Antibody recognition of a DUF2147 domain-containing protein from Pseudomonadota

The target, a DUF2147 domain-containing protein from Pseudomonadota (the sequence may be one domain of it): MLLTWAPHAVQAAQAAQAHGLWRSADQRAVIAFAPCHDRAEQLCGTIAWDADAGTPADTCGVLIARLKRHDGEAWRDGWAYDPRSHKHYKAVLRVQQDTLNLRAFIGTELLGETEEMKRVSQLPPGCAAQP
The starting antibody Fv, VH then VL: VH: EVQLLESGGGLVRPGGSLRLSCAASEFIDEDDALVWVRQAPGKGLEWVSAILLEDDSTYYADSVKSRFTISRDNSKNTLYLQMNSLRAEDTAVYYCARVFEEDGKPKMLWGRGTLVTVSS VL: QSVLTQPPSVSAAPGQKVAVSCSGSSSNIGGRSVSWYQQLPGTAPKLLIYDNKLRPSGIPDRFSGSKSGTSATLGITGLQTGDEADYYCGTGDIRDGIYVFGGGTRLTVL

This is the structural model for those sequences.
Amino acid sequence: MLLTWAPHAVQAAQAAQAHGLWRSADQRAVIAFAPCHDRAEQLCGTIAWDADAGTPADTCGVLIARLKRHDGEAWRDGWAYDPRSHKHYKAVLRVQQDTLNLRAFIGTELLGETEEMKRVSQLPPGCAAQP
Amino acid sequence: EVQLLESGGGLVRPGGSLRLSCAASEFIDEDDALVWVRQAPGKGLEWVSAILLEDDSTYYADSVKSRFTISRDNSKNTLYLQMNSLRAEDTAVYYCARVFEEDGKPKMLWGRGTLVTVSS
Amino acid sequence: QSVLTQPPSVSAAPGQKVAVSCSGSSSNIGGRSVSWYQQLPGTAPKLLIYDNKLRPSGIPDRFSGSKSGTSATLGITGLQTGDEADYYCGTGDIRDGIYVFGGGTRLTVL
């Protein structure tokens, strides 16, 4: 009985490592990962800054990922959305230190690709986000 | 636990055809992918073809495109590779492989291979 | 010649460590996930590493992977005689019709 809560506390701390601001691999976007507003146990990724802000190609505010559960190693049972191609993928998300890896795939994870994102502390100006 | 067994290899002349089969011993999940990889004698690995079972989409290496057709029979847990217009450079051991997930982690299972020899 | 370059052979003594390199370009390793495969003599290949550094179930942690720039490395520690095999890196996207393997590296445990 007493040992069952300890695994949940460790798992919750590992799940929270994804929270924060993350710069995309092409450096043209910053994604904010946070608990989903409608389901706080789930993880949501939203474009918080976009190099194309204020143009027709602007993707600010777009929800590009949702992950439903964390298994102690990774966020799983999720999807990712590429707003440029308008395609949805299954997704798995892992964090190691200041690197977030969002793996997008069809079918099985083994046949996917990973976008590596780096943690940042501040948003660039340009989106609706304010200093 | 799932075992894959390739069959249908053999000796064929250039321009000929063969159909390879890959039989799975157990149910194959709709989230799986099935692939063909070949290895010429004394050489390295070369990817040939894949099918994604979720939507039956098929993919081919440029070296075999238009000559080879990957397909499956859902009712028999069997993967096929129809090989037409065979050339000497198609000589290889042909492996099938299953790409799947076990306990939420990806895994890959390979058959033992079947030899195709294309020779005059 | 493969577009992914591996040394033809490497060797080390039992209990030691070894690294197998895989060199590519920005159009393959630089932008895509790398997998590693082991092929023991006379057998089918086996997946060792996927997505640059992740291990499938059943692969011991003495096998490791890393990627930097356009190069990938397979590390093996605590070498055993049973590790003598050919090792292949692989990368690509089957949806583009492009998946390539390196030329292979033969590991000898002396």
């Amino acid at each position: 009985m007493l040992l069952t809560w300890a695994p949940h506390a460790v798992q919750a701390a590992q799940a929270a490592q994804a929270h924060g601001l993350w710069r995309s691999a092409d450096q043209r976007a910053v994604i904010a990962f946070a608990p989903c507003h409608d389901r706080a146990e789930q993880l949501c990724g939203t474009i918080a800054w976009d190099a194309d802000a204020g143009t027709p190609a602007d993707t600010c505010g777009v929800l590009i990922a949702r992950l439903k559960r964390h298994d102690g190693e990774a966020w799983r049972d999720g999807w990712a959305y590429d707003p440029r191609s308008h395609k949805h993928y299954k997704a798995v998300l892992r964090v190691q230190q200041d690197t977030l890896n969002l793996r997008a795939f069809i079918g099985t994870e083994l046949l996917g690709e990973t976008e590596e994102m780096k943690r940042v502390s501040q948003l660039p100006p340009g989106c609706a986000a304010q200093p | 636990e799932v075992q894959l067994l390739e069959s249908g290899g053999g000796l064929v002349r250039p321009g000929g055809s063969l159909r390879l089969s890959c039989a799975a011993s157990e149910f194959i999940d709709e989230d799986d992918a099935l692939v063909w990889v070949r290895q010429a004698p004394g050489k390295g690995l070369e990817w040939v073809s894949a099918i994604l079972l979720e939507d039956d989409s098929t993919y081919y290496a440029d070296s075999v495109k238009s000559r080879f057709t990957i397909s499956r029979d859902n009712s028999k847990n069997t993967l096929y590779l129809q090989m037409n217009s065979l050339r000497a450079e198609d000589t290889a051991v042909y492996y099938c492989a299953r790409v799947f997930e076990e306990d939420g982690k990806p895994k890959m299972l390979w058959g033992r291979g079947t030899l195709v020899t294309v020779s005059s | 010649q493969s577009v992914l370059t591996q040394p033809p052979s490497v060797s080390a003594a039992p209990g030691q460590k070894v690294a197998v390199s895989c060199s590519g370009s920005s159009s393959n390793i630089g932008g895509r996930s790398v997998s590693w495969y082991q092929q023991l003599p006379g057998t089918a290949p086996k997946l060792l590493i996927y997505d640059n550094k992740l291990r499938p179930s059943g692969i011991p942690d003495r096998f490791s992977g890393s990627k930097s720039g356009t190069s990938a490395t397979l590390g093996i520690t605590g070498l055993q005689t049973g590790d003598e095999a050919d090792y292949y890196c692989g990368t690509g996207d089957i949806r583009d019709g492009i998946y390539v393997f390196g030329g292979g590296t033969r590991l000898t445990v002396l």

The structures and binding effects described here were all computed; nothing was measured. Residues are numbered sequentially along each chain, and binder residues carry the label VH or VL; the others belong to the target.

The site combined strands and loops. Its basic residues included R69, R76, K90, R94 and R103, its acidic ones D71, E109 and E113, and I106, L110 and L111 formed a greasy patch. In the starting model, VH D31 and E54 made salt bridges with K90, while VH V99 packed against T108, L110 and L111. On the light chain, D51 made a salt bridge with R103, K53 hydrogen-bonded to Q96, and Y50 lay against E109 and L110. Each step below was compared with the best design so far, which at the outset was this starting antibody.

The first step made the VL substitutions R32→S/L54→N. R32, in CDR-L1, packed against E113; L54, in CDR-L2, made only slight contact with R94 and E109. The effect of R32→S/L54→N on binding was predicted to be strongly negative, and the best design so far stayed unchanged. The model could not place the new complex reliably, so no new contacts can be described. Serine gives up arginine's positive charge beside acidic E113, which may have contributed, but the two substitutions were not separated.

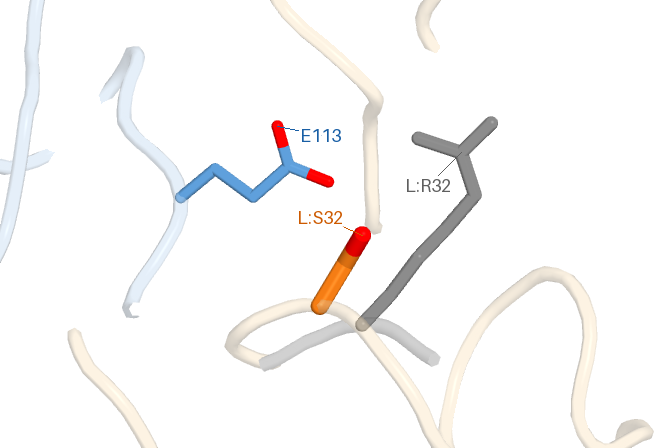
VL R32→S beside target residue E113, with the old side chain in gray, the new one in orange and the target in blue. Each close-up shows one of several predicted models, with close polar atoms joined by dashes; some don't hold up in repeat predictions, and the text doesn't count them.

The next step combined VH V99→L with VL R32→H/Y50→V/K53→L. V99, in CDR-H3, packed on T108, L110 and L111; R32 lay against E113; Y50, a framework residue, covered E109 and L110; and K53, in CDR-L2, hydrogen-bonded to Q96. Against the best design so far, this combination was predicted to be far worse and was not kept. Again the modelled complex was too uncertain to read contacts from. A leucine side chain cannot replace the hydrogen bond from K53, a possible part of the loss.

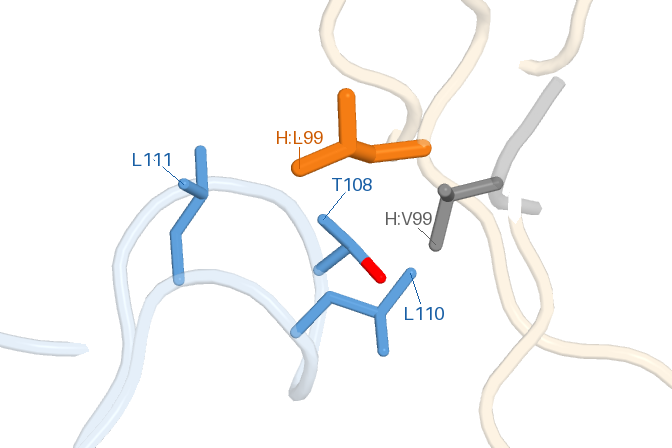
VH V99→L with target residues T108, L110 and L111.

Next came VH D31→E/L52→Y/V99→I with VL S33→R. D31, in CDR-H1, paired with K90; L52, in CDR-H2, grazed I106 and L111; V99 kept its packing role. S33, in CDR-L1, hydrogen-bonded to R103, and its backbone bonded to E113. When the four were introduced into the best design so far, predicted binding was greatly weakened, so that design was retained. No dependable arrangement emerged. Arginine at VL 33 would bring positive charge towards R103, a plausible source of repulsion, though the other three changes may matter too.

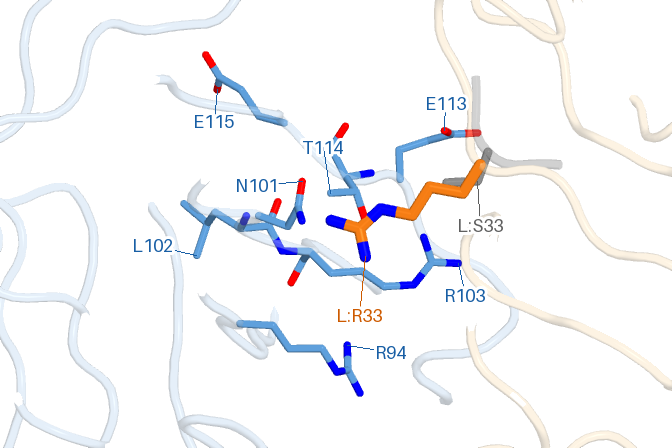
VL S33→R laid onto the earlier design's pose, near target residues R94, R103, E113 and T114.

The following step joined VH G104→Y to VL S33→G/L54→Y/R95→Q. G104, in CDR-H3, made a backbone hydrogen bond to R76. S33 had the contacts just described, L54 lightly touched R94 and E109, and R95, in CDR-L3, brushed Y89, I106, L111 and E113. The effect of this set on binding was predicted to be strongly negative, and none of it was carried forward. The new interface could not be resolved. Glycine has no hydroxyl with which to keep the S33 side-chain bond to R103, which may explain part of the result.

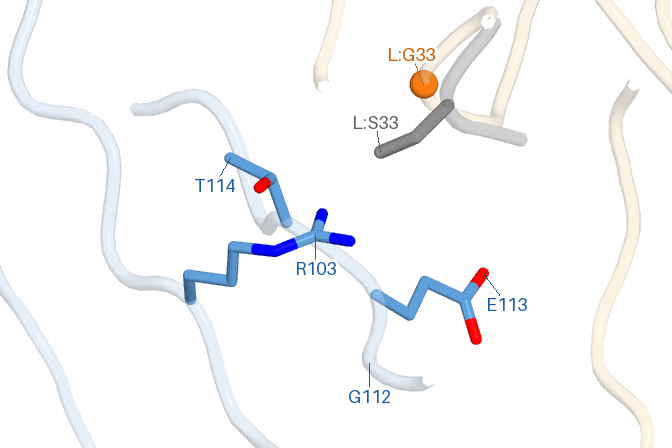
VL S33→G with target residues R103, G112, E113 and T114.

Another step tried VH A33→L/F100→Y with VL Y50→K/R95→K. A33, in CDR-H1, just reached L111, and F100, in CDR-H3, just reached T108. Y50 packed on E109 and L110, and R95 lay lightly among Y89, I106, L111 and E113. Relative to the best design so far, the set was predicted to be far worse, and it was dropped. Its contacts remained undetermined. Exchanging aromatic Y50 for charged lysine probably suits L110 poorly, but the model does not isolate that change.

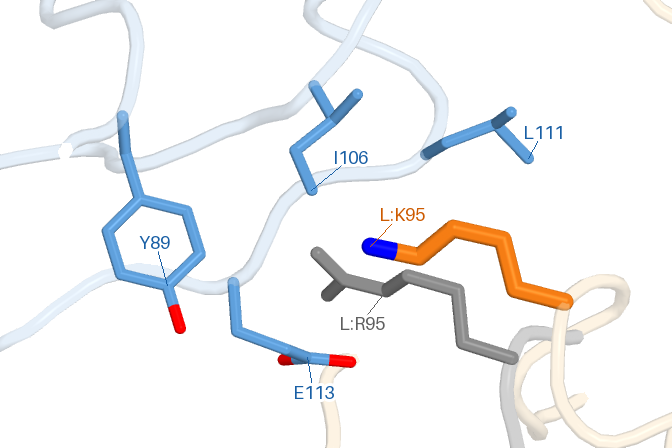
VL R95→K with target residues Y89, I106, L111 and E113.

A single substitution followed, VL S33→T. The serine hydrogen-bonded to R103 and, through its backbone, to E113. When S33→T was introduced into the best design so far, binding was predicted to improve, and T33 was carried forward. Threonine kept both bonds, added a side-chain hydrogen bond to E113 and packed on T114. VL D51 now also sat close to like-charged E109. The likely reason for the gain is that threonine keeps the hydroxyl and adds a small methyl group.

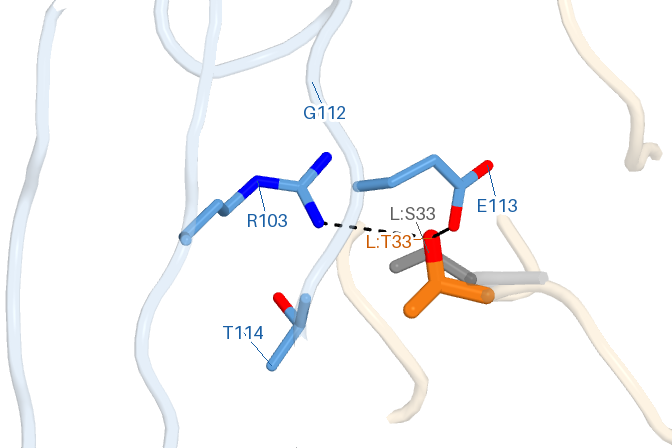
VL S33→T with target residues R103, G112, E113 and T114.

On that background, the next step made VH D31→K/A33→N/E54→W and VL I94→Y. D31 and E54 both formed salt bridges with K90, and the E54 side chain also bonded to the backbone of G107. A33 barely met L111, while I94, in CDR-L3, packed on it. The combined effect on binding was predicted to be strongly negative, leaving T33 as the only change retained. The model offered no trustworthy contacts. Losing two acids opposite K90, one of them to another lysine, is a likely contributor.

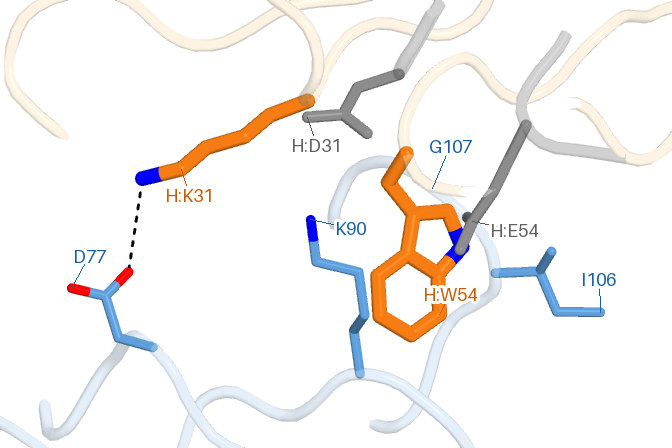
VH D31→K and E54→W with target residues D77, K90, I106 and G107.

The next step brought together VH I28→N/F100→G and VL G92→D/Y99→I. I28 and Y99 had no steady target contact; F100 lightly touched T108, and G92 lightly touched E113. Against the best design so far, the combination was predicted to be better, and all four were carried forward. D92 packed on L111 and G112 and hydrogen-bonded to the backbone of G112; I99 packed on L111. N28 and G100 made no steady contact. Elsewhere, VH W47, L52 and Y59 gained packing on L110, G107 and I106 respectively, while VL Y50 lost its packing and T33 its backbone bond to E113. Isoleucine's greasy side chain plausibly suits L111, but the four contributions cannot be separated.

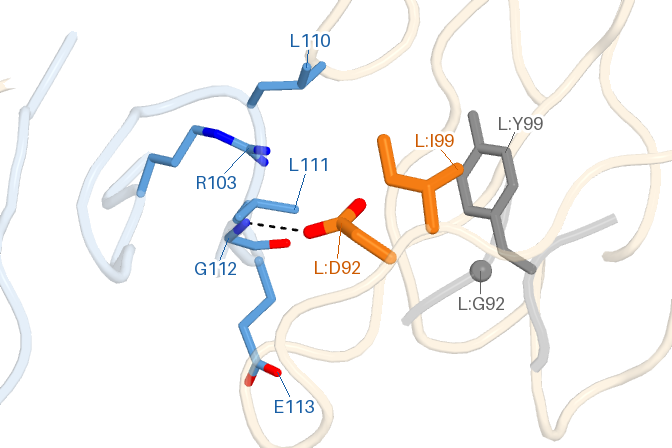
VL G92→D and Y99→I with target residues R103, L110, L111, G112 and E113.

VH V99→L was then tested alone. V99 now packed on T108 and L110. When leucine was introduced into the best design so far, predicted binding was weakened, and valine was kept. L99 touched T108, L110 and also L111, and VL Y50 regained L110, but VH W47 lost L110 and VL D92 lost L111. These contacts do not clearly explain the decline, since the larger side chain itself gained a neighbor.

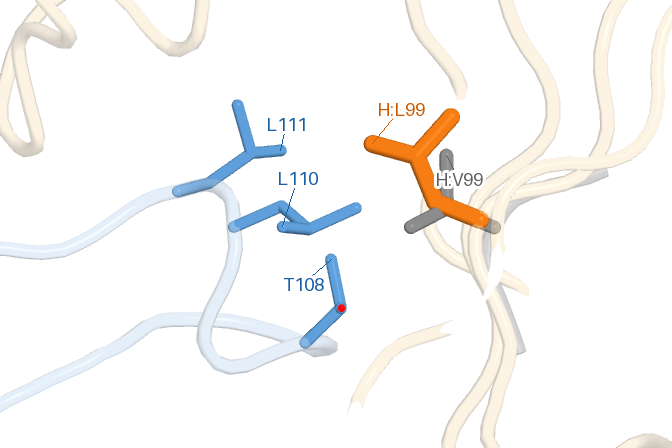
VH V99→L, tested alone, with target residues T108, L110 and L111.

Next, VH G104→D was paired with VL D93→S. G104 made only its backbone hydrogen bond to R76, and D93, in CDR-L3, sat near like-charged E113. The effect of G104→D/D93→S on binding was predicted to be positive, and both were carried forward. D104 kept the backbone bond, packed on R76 and formed a salt bridge with R69, despite lying near acidic D71. S93 only skimmed G112, and VL D92 lost its contacts with L111 and G112. A new charge pair and the removal of a negative charge near E113 could each have helped; their shares are unknown.

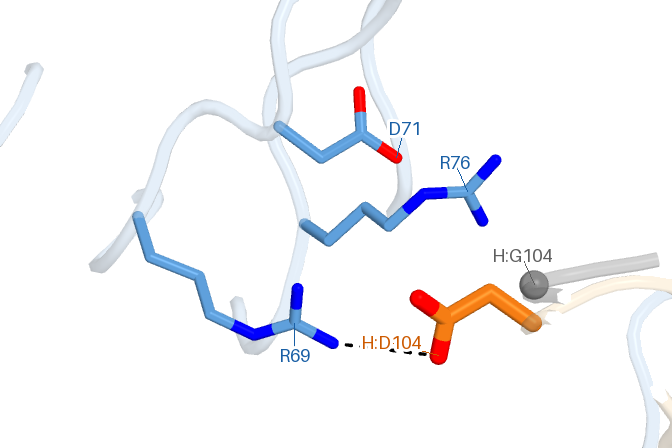
VH G104→D with target residues R69, D71 and R76.

VL D92→N followed as a single substitution. In the best design so far, D92 made a salt bridge with R103. Compared with that design, D92→N was predicted to be worse, so aspartate stayed. N92 touched L110, L111, G112 and E113 only lightly. VH W47 moved its packing from L110 to L111, L52 lost G107, and E101 and P106 gained T108 and L110. Asparagine is neutral and cannot form the salt bridge, the most likely reason for the loss.

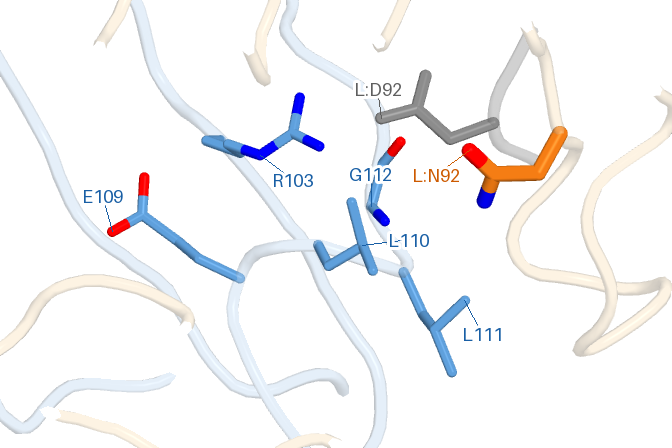
VL D92→N with target residues R103, E109, L110, L111 and G112.

The next step made VH A33→V/K107→R. A33 barely touched T108, and K107, in CDR-H3, had no steady contact. When the pair was introduced into the best design so far, predicted binding was left essentially unchanged, and neither was adopted. V33 packed on G107, but L52 lost that same residue; R107 still made no steady contact. Small rearrangements also occurred at W47, E101 and P106. One contact seems largely to have replaced another.

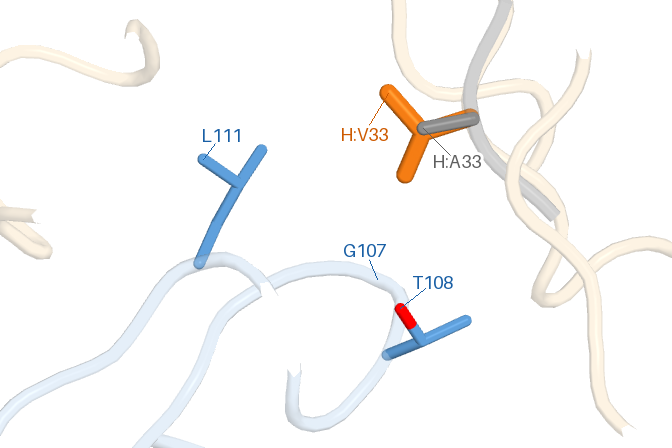
VH A33→V with target residues G107, T108 and L111.

A further step combined VH D32→T with VL Y50→F/L54→K/I94→P. D32, in CDR-H1, skimmed G107, and Y50 skimmed R94, E109 and L110. L54 packed on R94, while I94 packed on Y89, A104, F105, I106, G112 and E113. The effect of the four on binding was predicted to be strongly negative, and the best design so far stood. P94 lost A104 and I106, K54 sat near like-charged R94, and T32 and F50 made only light contacts. VH D104 also lost its salt bridge with R69 and its backbone bond to R76. Reduced packing and repulsion at R94 may both have contributed.

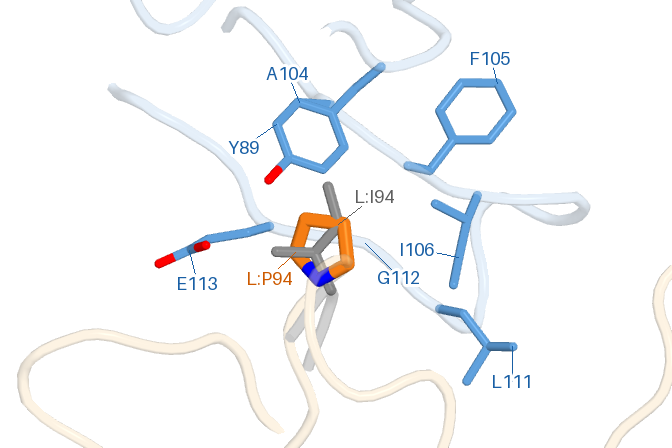
VL I94→P with target residues Y89, A104, F105, I106, L111, G112 and E113.

The last step made VH D104→E/P106→H and VL T33→Y/D92→H. D104 paired with R69, P106 packed on E109, T33 hydrogen-bonded to R103 and packed on T114, and D92 paired with R103. Against the best design so far, this set was predicted to be far worse and was not adopted. The antibody shifted on the target. E104 and H106 had no steady contact, Y33 packed on R103 without the hydrogen bond, and H92 packed on L110 and L111. VH W47 and M108 and VL L47 all lost L110. The loss of two salt bridges fits the result, though the shift prevents assigning it to one residue.

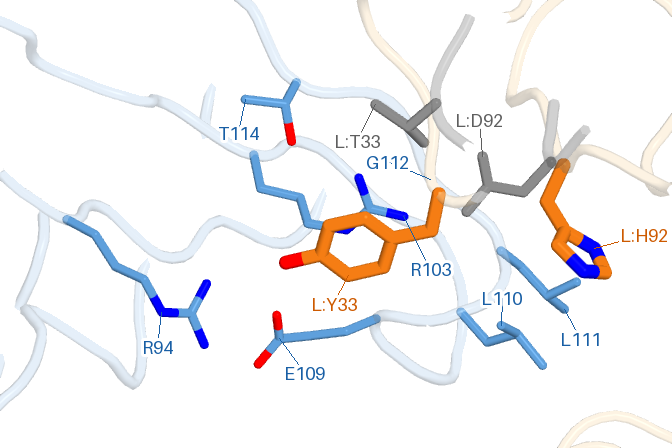
VL T33→Y and D92→H with target residues R94, R103, E109, L110, L111, G112 and T114.

The overall best was therefore the design carrying VH I28→N/F100→G/G104→D and VL S33→T/G92→D/D93→S/Y99→I, predicted to bind far better than the starting antibody.

The best design, VH then VL: VH: EVQLLESGGGLVRPGGSLRLSCAASEFNDEDDALVWVRQAPGKGLEWVSAILLEDDSTYYADSVKSRFTISRDNSKNTLYLQMNSLRAEDTAVYYCARVGEEDDKPKMLWGRGTLVTVSS VL: QSVLTQPPSVSAAPGQKVAVSCSGSSSNIGGRTVSWYQQLPGTAPKLLIYDNKLRPSGIPDRFSGSKSGTSATLGITGLQTGDEADYYCGTDSIRDGIIVFGGGTRLTVL

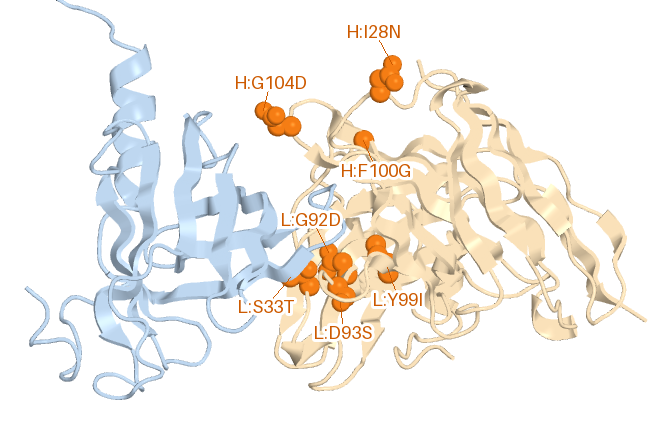
The whole complex, with the target in pale blue, the binder in pale orange and the side chains that differ from the start as orange spheres.

What this target wants from a binder, as far as the predictions show, is acidic side chains opposite its basic residues and well-fitted greasy ones over I106, L110 and L111. VH D31 and E54 face K90, VH D104 faces R69, and VL D51 and D92 face R94 and R103. The evidence is clearest for D92, because asparagine alone was predicted to weaken binding. At VH 104, aspartate was favored alongside another change, while tyrosine and glutamate appeared only in unfavorable combinations.

At VL 33, the predictions favor a small side chain with a hydroxyl: threonine improved on serine by itself, whereas arginine, glycine and tyrosine each appeared in sets that fared far worse. VH V99 is best left as valine, since leucine alone was unfavorable. VL I94 and I99 supply greasy contact, and VH W47 and VL L47 cover L110, although neither of those last two was varied.

The predictions advise against placing positive charge near K90, R94 or R103, and against giving up the acids that pair with them. They also urge caution at VL R32, Y50 and L54, where every replacement tried belonged to a far worse combination, so the blame remains shared.